# Substitutions in a minibinder against a bacterial TM2 domain-containing protein

The starting design was a 78-residue, three-helix minibinder lying against a mostly helical, hydrophobic stretch of a bacterial TM2 domain-containing protein.

Target sequence: MTYKSKMTAGLLGIFLGALGVHNFYLGYTTKGMIQLLMTLLSCGTLGVVSEIWGLVEGIMILTGSINQDGKGLPLKE

Starting binder: MSPEEEEALIEFAGRRAAELIAEEAERQGWSPEETLAFAEFIVQLLLAQHDERLVERIRRRLFRHLRRLLREAAAAQQ

The two are predicted to dock like this:
Amino acid sequence: MTYKSKMTAGLLGIFLGALGVHNFYLGYTTKGMIQLLMTLLSCGTLGVVSEIWGLVEGIMILTGSINQDGKGLPLKE
Amino acid sequence: MSPEEEEALIEFAGRRAAELIAEEAERQGWSPEETLAFAEFIVQLLLAQHDERLVERIRRRLFRHLRRLLREAAAAQQ
């Protein structure tokens, strides 16, 4: 059984968060699709919302506030 | 993670979010009131999704930096 990495997920949220990449990595596919569509379908404003959303989630993953993947499995260091 | 590293991440989150909001506000031509309302909308979205304690810590930094950036933008127009 292979656990998802906190470091990988956190950095994906910080740097690629507008596209929802961290959520796809963790298996939160519906959330990831929402972020992707917000970014791709908006010429600006919803993309900013999506980017801030992903940034905050990335920070929460690194601090441990988000500690499970989409299947409910714990994240590894 | 040390408490110092956690504090730095929260400060970074607040500052970066404020920068993104201010840049979008400049592109859209929003008033300061509209800009602050947009920031509050984002905070409410985050509160609906996540733990209130961490979001509130980020919110404090976000609004501190955003008000600073809006004051700087207003000064530059004079």

Binder helix 1 ran along the target from L62 past L55 and I52 to T45. Helix 2 covered target V49, W53 and V56 and reached E57, while helix 3 touched V56 and M60. All structures and outcomes here come from computation, not measurement.

Each variant was built on and compared with the reference, meaning the best design up to that point.

## 1. L20->S and R27->L

With L20->S and R27->L, the binder was predicted to bind about as before. In helix 1, L20 had rested against target E51 and I52, whereas serine hydrogen-bonded to E51. Binder R16 gained a salt bridge to E51 too, so polar contacts may have offset the lost packing. R27 had only grazed target V48, and leucine found no lasting partner. Neither substitution was kept.

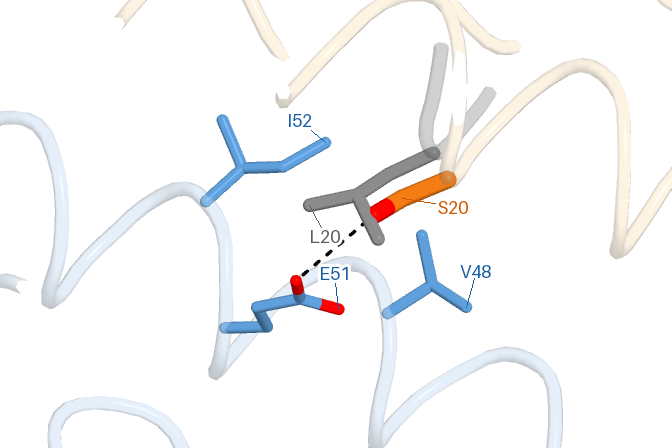
L20->S near target V48, E51 and I52, with the old side chain gray, the new one orange and target residues blue. Each close-up shows one of several predicted models, with close polar atoms joined by dashes; only those that persist from model to model count as bonds in the text.

## 2. E24->P and H50->Y

Introduced together, E24->P and H50->Y lowered the predicted affinity. Binder E24 had hydrogen-bonded to target T45, while proline only brushed V48. In helix 2, Y50 kept the histidine's contacts and added a hydrogen bond to target W53. The pose shifted, possibly because proline, lacking a backbone NH, disturbed helix 1. The pair was dropped.

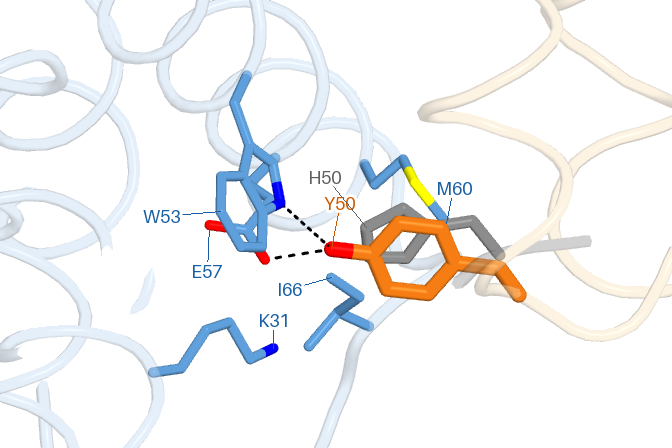
H50->Y near target K31, W53, E57 and M60.

## 3. H65->I

The computed affinity for H65->I was essentially unaltered. Neither side chain at this helix 3 position held any lasting contact with the target, which probably explains the result. The reference stayed.

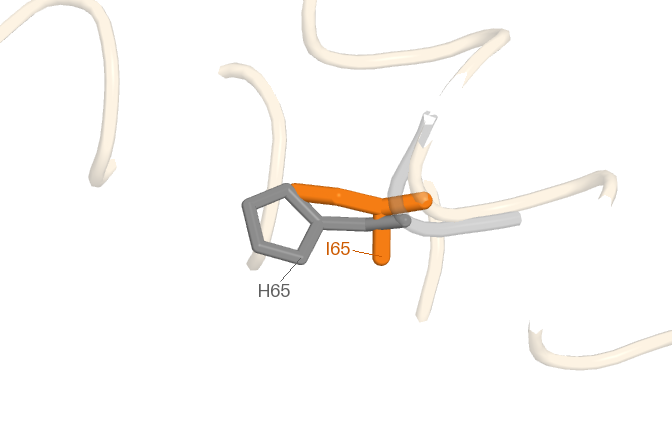
H65->I, with no target residue close enough to draw.

## 4. A17->V and F38->W

A17->V and F38->W left modelled binding about level with the reference. Valine in helix 1 sat against target I52, as alanine had. In helix 2, tryptophan kept the contact with target T45 but gave up V48 and V49, so the larger ring brought no wider coverage. Neither was carried forward.

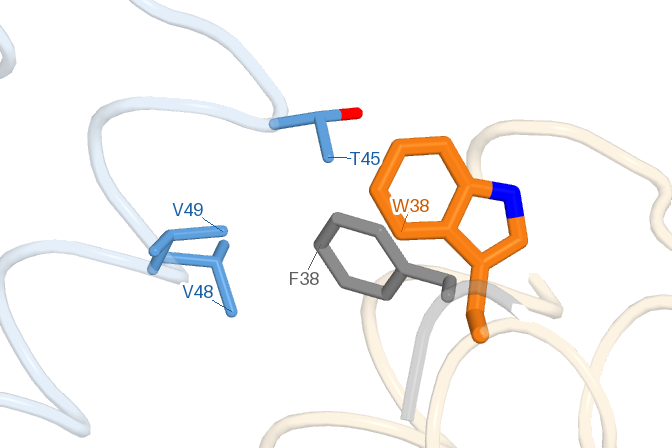
F38->W near target T45, V48 and V49.

## 5. L9->R and L46->M

With L9->R and L46->M, predicted association deteriorated sharply. L9 in helix 1 had covered target I59 and L62, and L46 in helix 2 had covered W53 and V56. The variant could not be placed reliably on the target and was discarded. A charge facing a hydrophobic patch is a plausible cause, though methionine may have contributed.

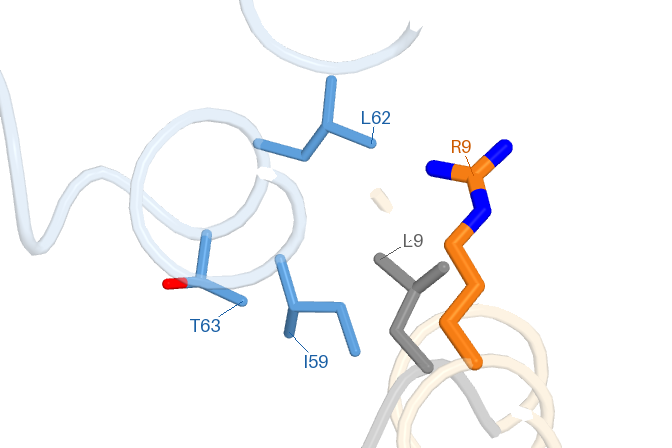
L9->R near target I59, L62 and T63.

## 6. Q28->R and L45->F

Carrying Q28->R and L45->F, the binder was predicted to bind far more readily. Both original residues had been only just within reach of the target. R28 in helix 1 now hydrogen-bonded to target T45 and the C43 backbone, while F45 in helix 2 lay against V49 and W53. Binder H50 also gained a hydrogen bond to W53.

The larger side chains seem to have closed gaps, although their shares of the gain cannot be separated. This variant became the reference.

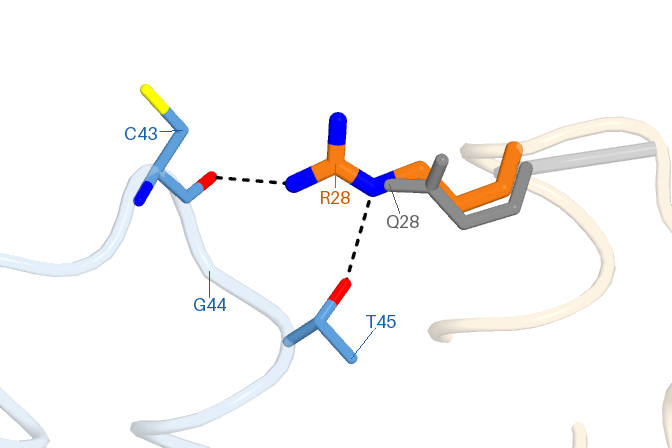
Q28->R near target C43, G44 and T45.

## 7. A17->Q and I21->F

Placed in helix 1, A17->Q and I21->F severely compromised the expected affinity. Both positions still met target I52, and glutamine reached L55, but binder F12, F38 and I42 lost contact with target L55, V48 and I52, respectively. Extra bulk around I52 may have pushed neighbouring side chains away. The reference was unchanged.

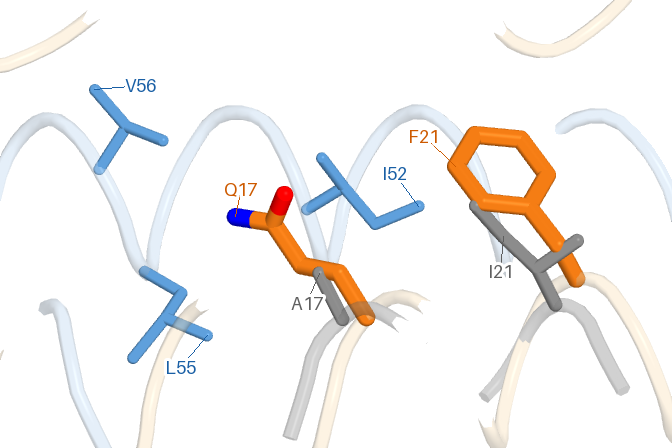
A17->Q and I21->F near target I52, L55 and V56.

## 8. H50->Y

The predicted affinity for H50->Y alone was improved. Tyrosine preserved the hydrogen bond to target W53 and the packing against E57 and M60, and added hydrogen bonds to K31 and E57. Its longer reach and hydroxyl apparently suited this polar patch, which also points to proline as the likely problem in variant 2. Y50 joined the reference.

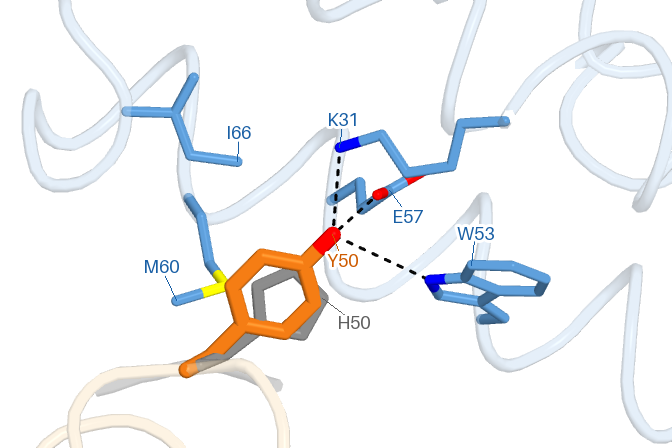
H50->Y beside target K31, W53, E57 and M60.

## 9. A17->L and Q49->N

A17->L and Q49->N weakened modelled binding relative to the reference. L17 extended beyond target I52 to L55 and V56, but binder F12 came off L55 and F38 off V48. In helix 2, the shorter asparagine lost glutamine's contact with target W53. Crowding at 17, lost reach at 49 or both could be responsible, and neither substitution was kept.

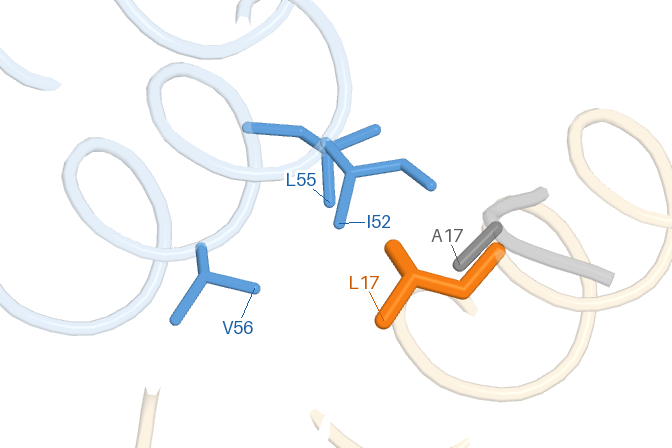
A17->L near target I52, L55 and V56.

## 10. L20->E and L46->K

With L20->E and L46->K, computed association fell steeply. Glutamate lost the leucine's packing against target E51 and I52, perhaps repelled by E51. Lysine retained target W53 but not V56, and binder F41 and F45 both left target V49. Charges are costly to bury, which probably counted against this pair. It was set aside.

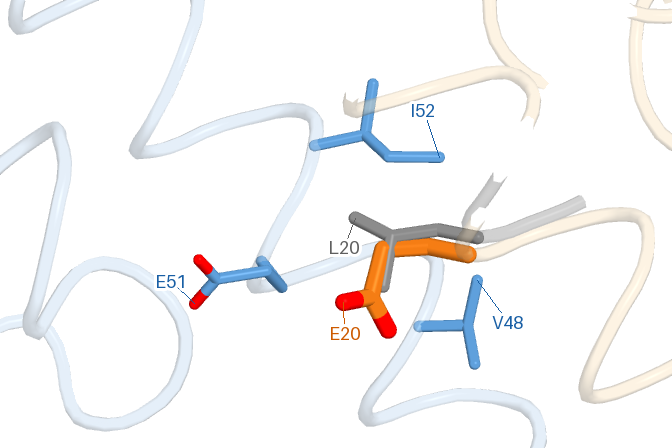
L20->E near target V48, E51 and I52.

## 11. M1->V and F41->K

Given M1->V and F41->K, the binder was expected to bind less readily. At the N-terminus, valine kept target T63 but lost L62. In helix 2, F41 had leaned on target V49, while lysine made no persistent contact. Either loss of hydrophobic packing might explain the decline, and the reference stood.

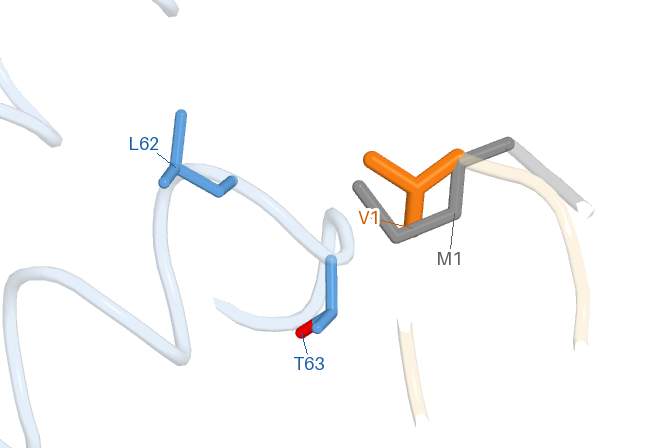
M1->V near target L62 and T63.

## 12. L46->V

Introduced alone, L46->V roughly conserved the predicted affinity. Valine still touched target V56 but no longer W53. Meanwhile, binder Q49 gained a hydrogen bond to W53 and binder L54 reached target T63, possibly compensating. The smaller hydrophobic residue was tolerated but not adopted.

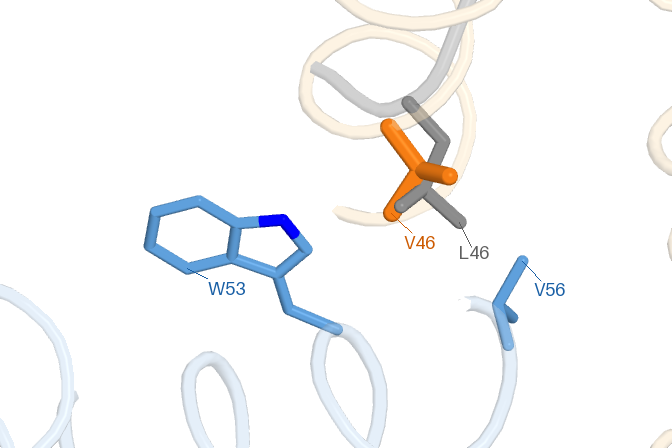
L46->V near target W53 and V56.

## 13. Y50->H and E52->P

The modelled affinity for Y50->H with E52->P was reduced. Restoring histidine removed the hydrogen bonds to target K31 and E57. Binder position 52, in a loop, had no stable target partner before or after. Undoing variant 8 seems enough to explain the decline, though a backbone effect from proline remains possible. The reference kept Y50 and E52.

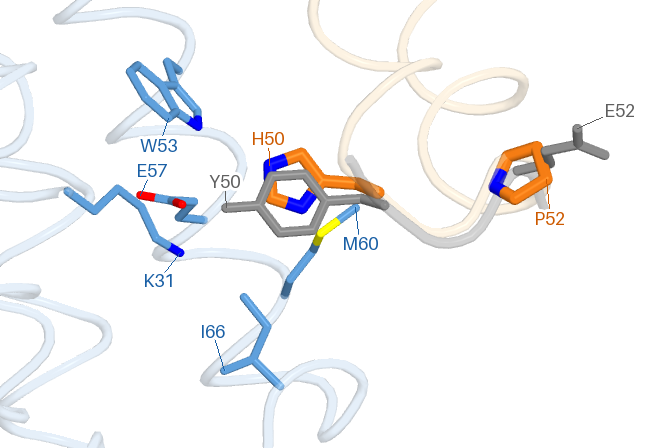
Y50->H and E52->P with target K31, W53, E57 and M60.

## 14. A13->Y and Q49->M

A13->Y and Q49->M made predicted binding much worse than the reference. In helix 1, A13 had touched target I59, and tyrosine added I14, L55 and V56. However, binder M1, L9 and F12 lost target T63, L62 and I14, respectively. Since M49 still met target W53, the likelier cause was the ring displacing the start of helix 1. Both were dropped.

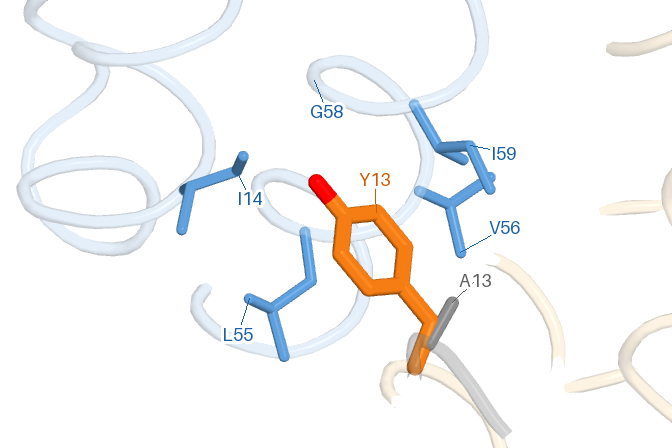
A13->Y near target I14, L55, V56 and I59.

## 15. I21->A and I42->Y

With I21->A and I42->Y, modelled association deteriorated greatly. Alanine no longer reached target I52. In helix 2, Y42 kept target V49 and I52 and hydrogen-bonded to the backbone of I52 and W53, but binder F38 lost target V48, and F41 and F45 lost V49. A gap at 21 and excess bulk at 42 may both have spoiled the fit. The reference remained.

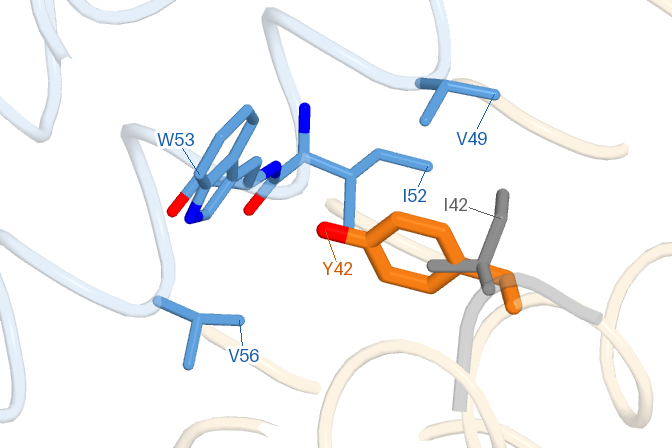
I42->Y near target V49, I52, W53 and V56.

## 16. E24->L and Q49->L

Bearing E24->L and Q49->L, the binder was predicted to bind more readily. L24 gave up the hydrogen bonds to target T45 but still lay against T45 and V48, and L49 stayed on W53. Binder R16 gained a salt bridge to target E51 and L54 reached I59, while binder W30, F38 and F41 lost some packing.

Leucine may be cheaper to bury on these largely nonpolar surfaces, though neither substitution was tested alone. Both were kept.

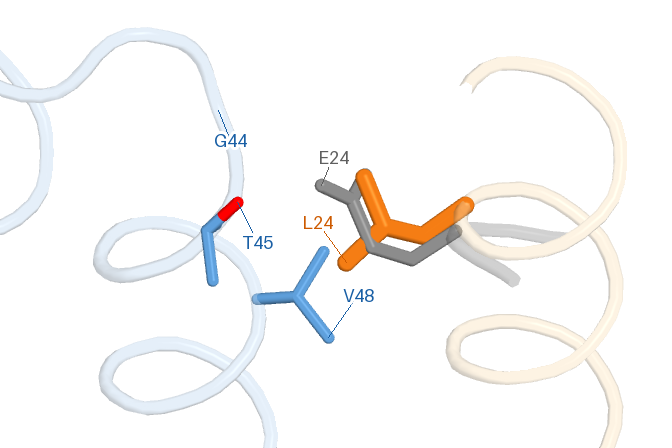
E24->L near target G44, T45 and V48.

## The resulting design and what the target wants

Variant 16 was the best overall, combining E24->L, Q28->R, L45->F, Q49->L and H50->Y. It was predicted to bind far better than the start, with a confidently modelled interface.

Final binder: MSPEEEEALIEFAGRRAAELIAELAERRGWSPEETLAFAEFIVQFLLALYDERLVERIRRRLFRHLRRLLREAAAAQQ

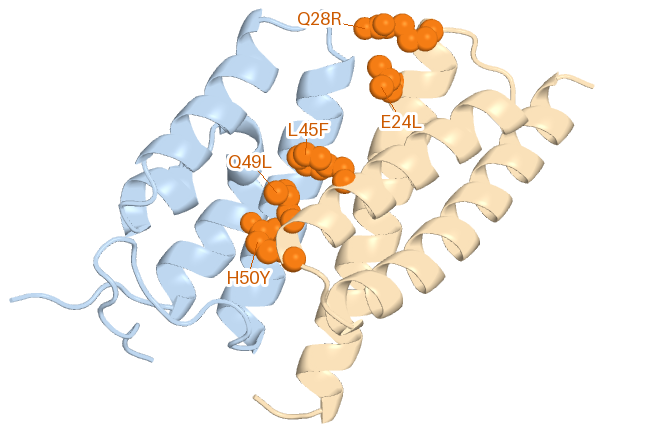
The final complex, with the target pale blue, the binder pale orange and side chains that differ from the start as orange spheres.

The predictions favor a closely fitted hydrophobic face, with binder L9 on target I59 and L62, binder I21 and I42 around target I52, and leucine or valine at binder 46 over target V56. Binder L24 on target T45 and V48, and binder F45 and L49 on target W53, suit that face, although each arrived as part of a pair.

They favor polar groups where the target offers partners, most clearly binder Y50 at target K31 and E57. Binder R28 at the target's C43 backbone and R16 at its E51 follow the same pattern.

Binder positions 13 and 17 appear best kept small. Judging from paired substitutions, the predictions also disfavor charges at 9, 20, 41 and 46, proline within helix 1, and large size changes at 21 and 42. They count against added bulk that gains contacts at its neighbours' expense.